Substitutions in a nanobody designed against the PC4 C-terminal domain-containing protein

The target was the transcriptional coactivator p15 (PC4) C-terminal domain-containing protein.

Target sequence: MKEEFSYEILEEVAVLSENARGWRKELNLISWNGRPPKFDLREWAPDHEKMGKGITLTNEEFAELSKTIKSM

Starting nanobody sequence, numbered sequentially: QLQLVESGGGLVQAGGSMRLSCAASGTDNILSMGWHRQAPGKQRELVARINVHFTKYDDSVKGRFTISRDNTKNTVYLQMNSLKVEDTAVYYCAALALDLGRSYDVYEYWGQGTQVTVSS

The predicted pose of the binder on its target:
């Protein structure tokens, strides 16, 4: 049996930008395939109808990014 | 570890106003803060939630309640206007936070609850 891909946005953390088509670059807390959540920086269609390009960060990677930003 | 200390509850007449406060102390990255409430015999339900970018309200309180945050004090407020008997509940402060010092898990933290009673 093949695994079915799923995701759930657990917390909408920030909208970084929105383009003229209504696509947003967002930071979200996402559970991928029912797994513990990770931070995800990604483009989204309006109402999260379609997932665009992005990168997922482990919570530890996000913590390191946060420390760097706070020290700037 | 994050501790949440609520204040401001009590008894108020219908049509009146009340402000709840919740101060967060302790740990690291707070992603969002908000208020839930639980009326007798009902499940706990979201009232309002705020983070750096978003504010969210339950439909039953839109236009009457306002959530705000003082980032310098890590304190969230709920201004409740035009109160109704149906708003009677225990109000709980909640915060979603990332544990930067230990597990790197994301946890939901809860306050002890404060009773709000609206009399007719």
């Amino acid at each position: 049996m093949k695994e079915e891909f799923s995701y759930e946005i657990l917390e909408e953390v920030a909208v970084l930008s929105e383009n003229a088509r209504g696509w947003r670059k967002e930071l979200n807390l996402i559970s991928w395939n029912g797994r513990p959540p990770k931070f995800d920086l990604r483009e989204w269609a309006p109402d999260h109808e379609k997932m665009g390009k992005g990168i997922t960060l482990t919570n530890e990677e996000f913590a390191e990014l946060s420390k760097t930003i706070k020290s700037m | 570890q994050l501790q949440l200390v609520e204040s401001g509850g009590g008894l108020v007449q219908a049509g009146g106003s009340m402000r709840l406060s919740c101060a967060a102390s302790g740990t690291d990255n707070i992603l969002s803060m908000g208020w839930h409430r639980q009326a007798p015999g009902k499940q706990r339900e979201l009232v309002a939630r705020i983070n750096v970018h978003f504010t969210k309200y339950d439909d039953s309180v839109k236009g009457r309640f306002t959530i705000s945050r003082d980032n310098t004090k890590n304190t969230v407020y709920l201004q409740m206007n035009s109160l109704k008997v149906e708003d009677t509940a225990v109000y709980y402060c909640a915060a979603l936070a990332l544990d930067l010092g230990r597990s790197y898990d994301v946890y939901e933290y809860w306050g002890q609850g404060t009773q709000v009673t609206v009399s007719s």

All structures and outcomes described here came from computational prediction, not from measurements of binding.

Trial 1. N51Y replaced the nanobody's Asn51, a CDR2 residue that hydrogen-bonded to the backbone of target Glu12. The substitution was computed to be unfavorable, and the starting design remained the parent. The variant could not be placed reliably on the target, so its contacts were unknown. Tyrosine may have been too bulky for a site where a short amide reached the target backbone.

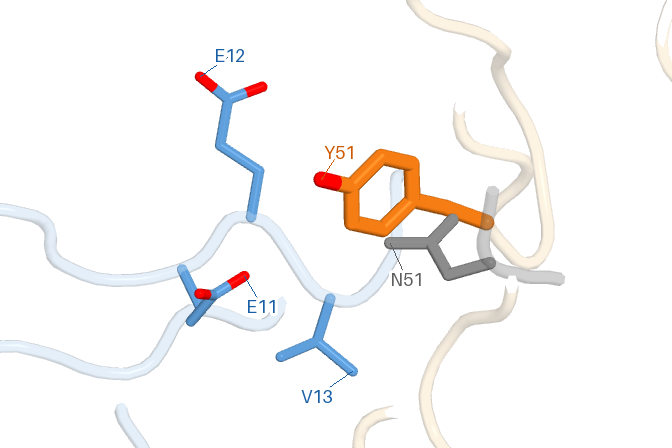
N51Y beside target Glu11, Glu12 and Val13, with the old side chain in gray, the new one in orange and target residues in blue. Here and below, any dashes link polar atoms that lie close in one sampled model; the discussion ignores those that don't recur across predictions.

Trial 2. H53Q changed His53 in CDR2, which lay against target Ala14 and Val15 and hydrogen-bonded to the Val15 backbone. The variant ranked higher and became the parent. Gln53 kept the hydrogen bond and the Ala14 contact but no longer packed against Val15. Elsewhere, binder Asn29 lost its bond to target Ser66, and binder Leu98 its contact with target Phe62. The flexible amide may have suited the backbone bond better, although the contacts alone did not explain the gain.

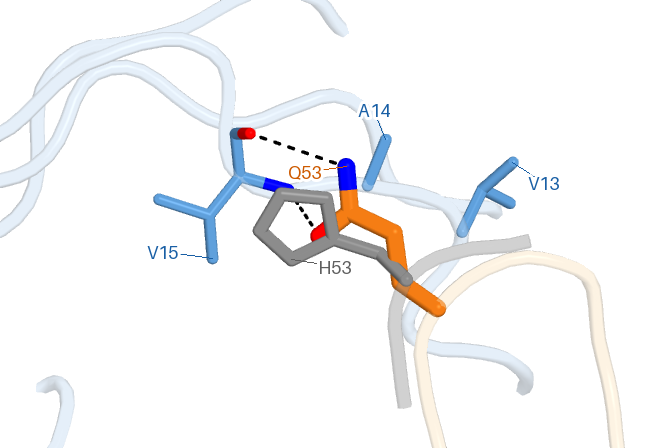
H53Q with target Val13, Ala14 and Val15.

Trial 3. In CDR1, S32R replaced a serine that hydrogen-bonded to target Glu11. The ranking was essentially unchanged, and the parent was kept. Arg32 lay against Glu11 and formed a salt bridge with it, while the bond from binder Asn29 to target Ser66 returned. The cost of ordering and desolvating a long, charged side chain may have offset the new ion pair.

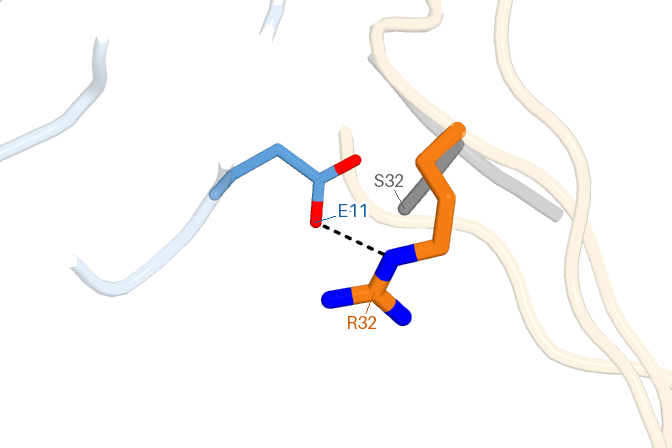
S32R next to target Glu11.

Trial 4. L100I altered Leu100 in CDR3, which only grazed target Ala63. The substitution was computed to be neutral and was not carried forward. Ile100 made fuller contact with Ala63, but exchanging one hydrophobic isomer for another against so small a side chain apparently mattered little.

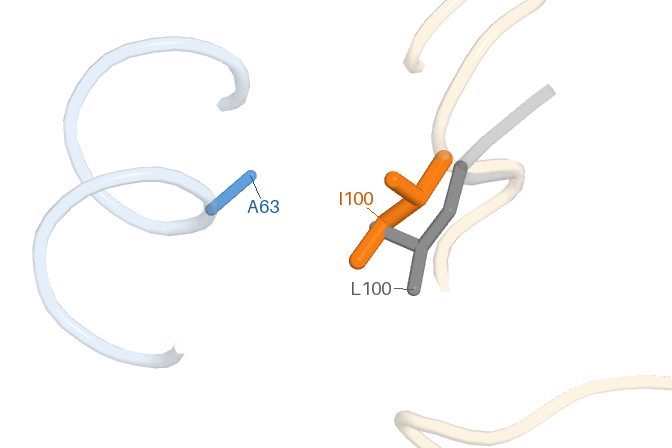
L100I next to target Ala63.

Trial 5. F54I replaced Phe54 in CDR2, whose ring covered the target strand from Glu12 to Val15. The variant was a poorer predicted binder and was set aside. Ile54 reached only Glu12. New salt bridges joined binder Arg49 to target Glu11 and binder Lys56 to target Glu12, but they seemed not to compensate for losing a broad, flat surface along the strand.

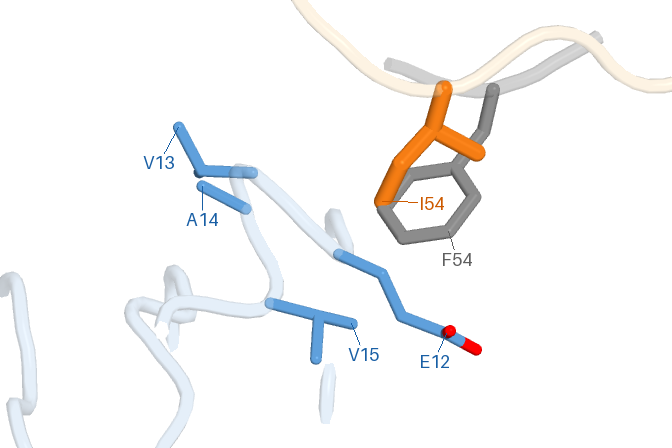
F54I along target Glu12, Val13, Ala14 and Val15.

Trial 6. L98V/Y104R changed two CDR3 residues. Leu98 had touched target Asn59, while Tyr104 had rested on Asn59, Glu60 and Ala63 of the target helix and bonded to Asn59 through its own backbone. The pair was expected to reduce affinity, so the parent stood. Val98 contacted target Phe39 instead, and Arg104 retained only packing against Asn59, without the hydrogen bond. Reduced coverage of the helix was a plausible cause, though the effects of the two substitutions could not be separated.

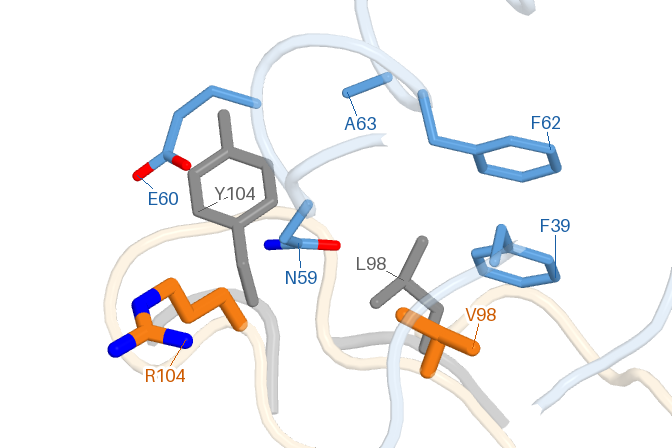
L98V/Y104R with target Phe39, Asn59, Glu60, Phe62 and Ala63.

Trial 7. L98Y placed an aromatic residue at the CDR3 position where leucine touched target Asn59. It ranked lower than the parent and was dropped. Tyr98 met target Phe39 but gave up Asn59, suggesting that a rigid ring with a polar tip fitted less well than leucine between the target's strand and helix.

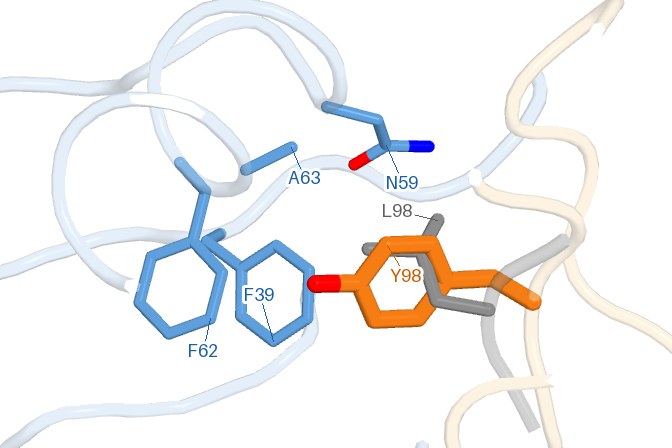
L98Y with target Phe39, Asn59, Phe62 and Ala63.

Trial 8. V52A/S103G shortened Val52 in CDR2, which brushed target Val13, and Ser103 in CDR3, which had no persistent contact. The variant was a comparable predicted binder and did not replace the parent. Neither Ala52 nor Gly103 engaged the target consistently, so the original side chains had probably contributed little.

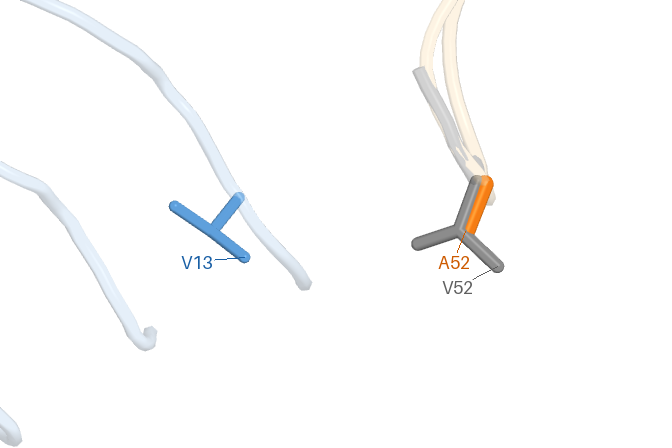
V52A near target Val13.

Trial 9. Q53M/F54I replaced neighboring residues in CDR2. Gln53 had contacted target Ala14 and bonded to the Val15 backbone, and Phe54 had spanned target Glu12 to Val15. The combination was computed to be strongly unfavorable and was rejected. No dependable binding arrangement emerged. Because F54I alone had cost less, methionine probably added to the damage, perhaps because it could not reproduce the glutamine's hydrogen bond.

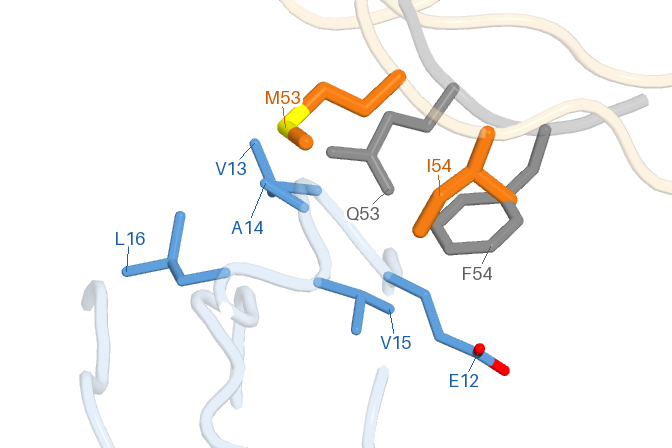
Q53M/F54I along target Glu12 to Leu16.

Trial 10. Q53L changed only Gln53, the binder's partner for target Ala14 and the Val15 backbone. This variant ranked far lower, and glutamine was retained. Its position on the target was too uncertain for contacts to be assigned. Histidine and glutamine had both supported the backbone bond, whereas the variants carrying methionine or leucine fared badly, which pointed to a need for hydrogen bonding at this position.

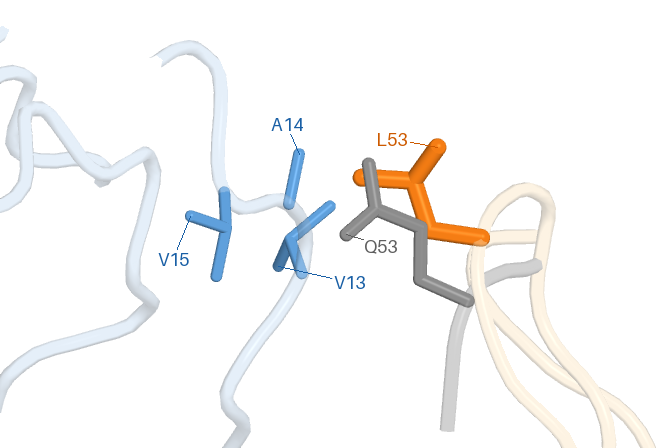
Q53L with target Val13, Ala14 and Val15.

Trial 11. D28F replaced Asp28, a CDR1 residue with no stable contact with the target. The substitution was expected to enhance affinity and entered the parent. Phe28 made no stable contact either. Binder Asn29 regained its bond to target Ser66, while packing was lost between binder Tyr104 and target Asn59 and between binder Val106 and target Leu29. These shifts offered no clear explanation. An altered loop conformation, or removal of a negative charge from a binder facing several glutamates, might have helped indirectly.

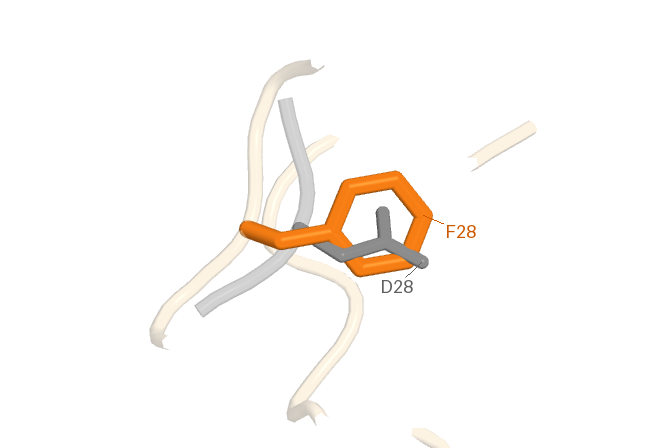
D28F, with no target residue near enough to be drawn.

Trial 12. N29I/V52A combined a change at Asn29 in CDR1, which hydrogen-bonded to target Ser66, with one at Val52 in CDR2, which lightly touched target Val13 and Ala14. The result was a better predicted binder, and both substitutions were carried forward. Ile29 packed against target Phe62 in place of the polar bond, and Ala52 had no lasting contact. Binder Val106 recovered target Leu29, while binder Leu98 lost a contact with target Ala63. Hydrophobic packing on Phe62 was a plausible source of the gain, since V52A had been part of a neutral pair in trial 8, but neither substitution was tested alone.

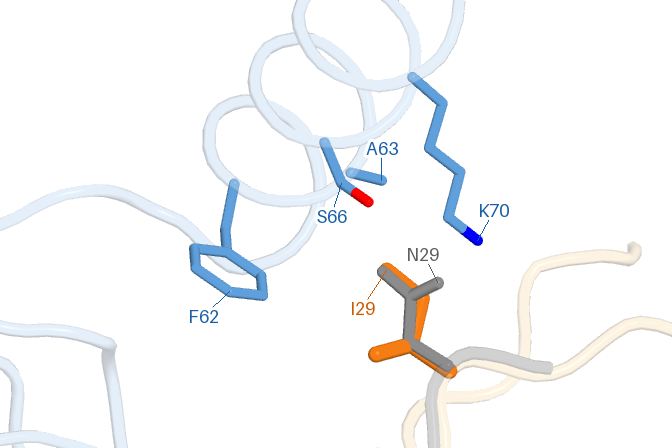
N29I with target Phe62, Ala63, Ser66 and Lys70.

Trial 13. F54W enlarged the CDR2 ring that, in this parent, lay against target Glu12 and Val15. Predicted affinity was about the same, and phenylalanine stayed. Trp54 packed against target Glu11 and bonded to the Glu12 backbone. Binder Asn51 exchanged a bond to target Glu11 for one to the Val13 backbone, and binder Val106 gained target Phe39. Taken with F54I, this suggested that the strand accommodated either aromatic side chain more readily than a smaller, branched one.

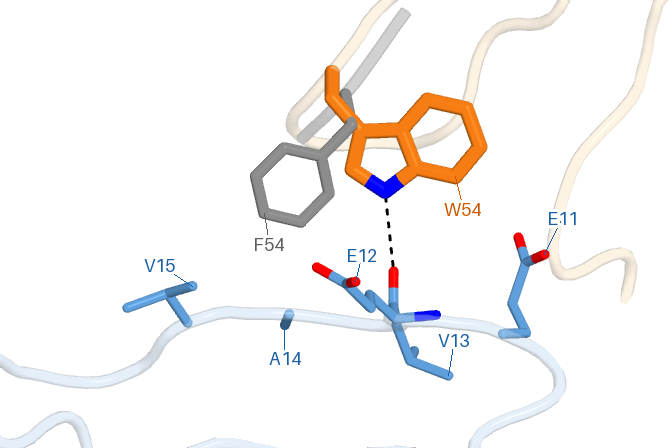
F54W along target Glu11 to Val15.

Trial 14. S103L introduced a hydrophobic side chain at Ser103 in CDR3, which had no regular partner on the target. The variant ranked level with the parent and was not adopted. Leu103 found no partner either, and binder Val106 lost contact with target Leu29. As with glycine in trial 8, the position appeared tolerant because it lay outside the contact surface.

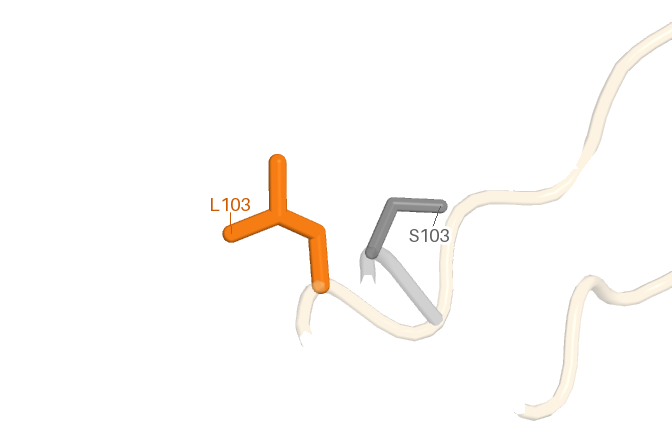
S103L, with no target residue within drawing range.

Trial 15. Y104F removed the hydroxyl from Tyr104 in CDR3, which covered target Asn59, Glu60 and Ala63 and bonded to Asn59 through its main chain. The change was computed to be neutral, leaving the parent in place. Phe104 preserved that bond and the packing on Glu60 and Ala63, though not on Asn59. The ring and backbone therefore seemed to matter more than the hydroxyl.

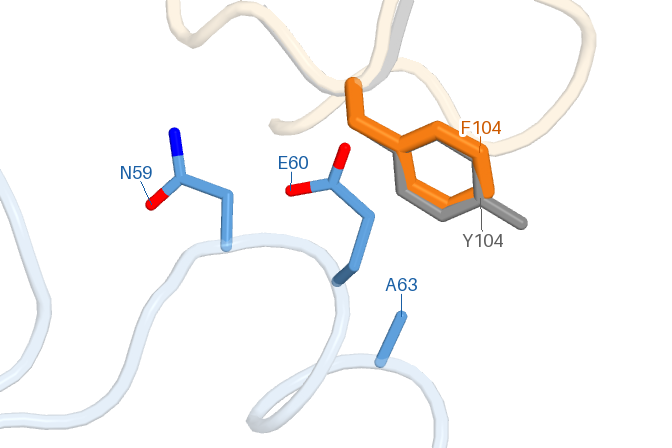
Y104F with target Asn59, Glu60 and Ala63.

Trial 16. L31N/V106S put polar residues in place of Leu31 in CDR1, which contacted target Phe39, and Val106 in CDR3, which contacted target Leu29. The pair was expected to reduce affinity sharply and was discarded. Asn31 still reached Phe39, but Ser106 only skimmed target Leu29, Pro37 and Asn59, and binder Leu98 lost its contact with target Phe39. Small polar groups were probably a poor match for this hydrophobic patch, although the share of each substitution was unresolved.

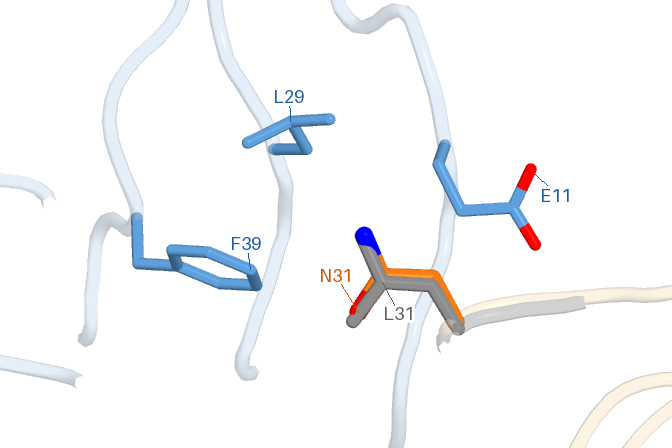
L31N with target Glu11, Leu29 and Phe39.

Trial 17. L98F replaced Leu98 in CDR3, which in this parent bridged target Phe39 and Asn59. The variant was a much poorer predicted binder, and leucine was kept. Phe98 maintained both contacts and added target Ala63, so lost contacts did not account for the result. Together with L98Y, it suggested that an aromatic ring was too large or rigid for this site and disturbed the surrounding fit.

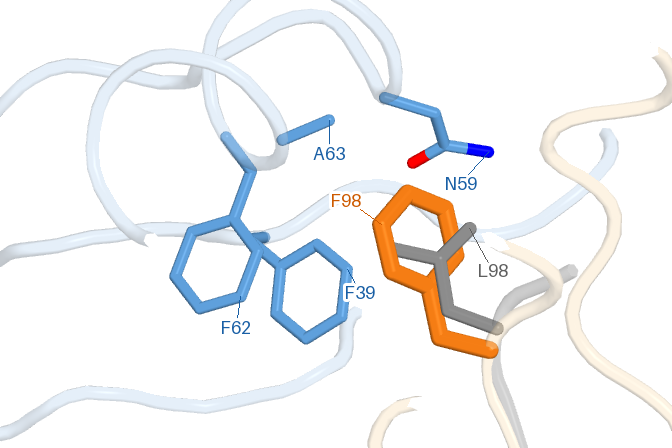
L98F with target Phe39, Asn59, Phe62 and Ala63.

The best design overall was the parent established in trial 12, carrying D28F/N29I/V52A/H53Q. It ranked far higher than the starting nanobody, and its interface was predicted with moderate confidence.

Final sequence: QLQLVESGGGLVQAGGSMRLSCAASGTFIILSMGWHRQAPGKQRELVARINAQFTKYDDSVKGRFTISRDNTKNTVYLQMNSLKVEDTAVYYCAALALDLGRSYDVYEYWGQGTQVTVSS

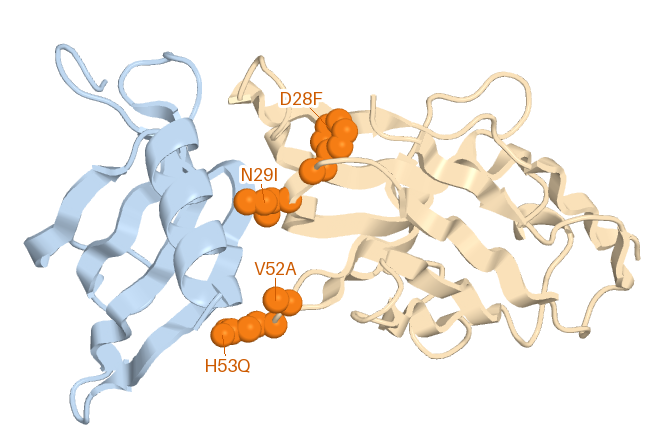
The final complex, with the target in pale blue, the binder in pale orange and side chains that differ from the start as orange spheres.

Overall, the predictions favored a binder that combined hydrogen bonds to the target's Glu11 to Val15 strand with nonpolar packing on target Leu29, Phe39 and the nearby helix. Along the strand, they favored a compact polar residue at binder position 51, glutamine at 53 to reach the Val15 backbone, and an aromatic ring at 54. Binder Ser32 and Leu96 also met target Glu11, although arginine at 32 added no predicted benefit and position 96 was never varied.

Across the rest of the site, the preferred binder placed Leu31 on target Phe39, Val106 on target Leu29, Leu98 between target Phe39 and Asn59, and tyrosine or phenylalanine at 104 along the helix. Binder Ile29, on target Phe62, was favored in combination with Ala52. Phenylalanine was preferred to aspartate at 28 despite making no steady contact, while the changes tried at 100 and 103 made little difference. The predictions argued against tyrosine at 51, nonpolar residues at 53, isoleucine at 54 and aromatic rings at 98, as well as the L98V/Y104R pair and joint polar replacement of 31 and 106.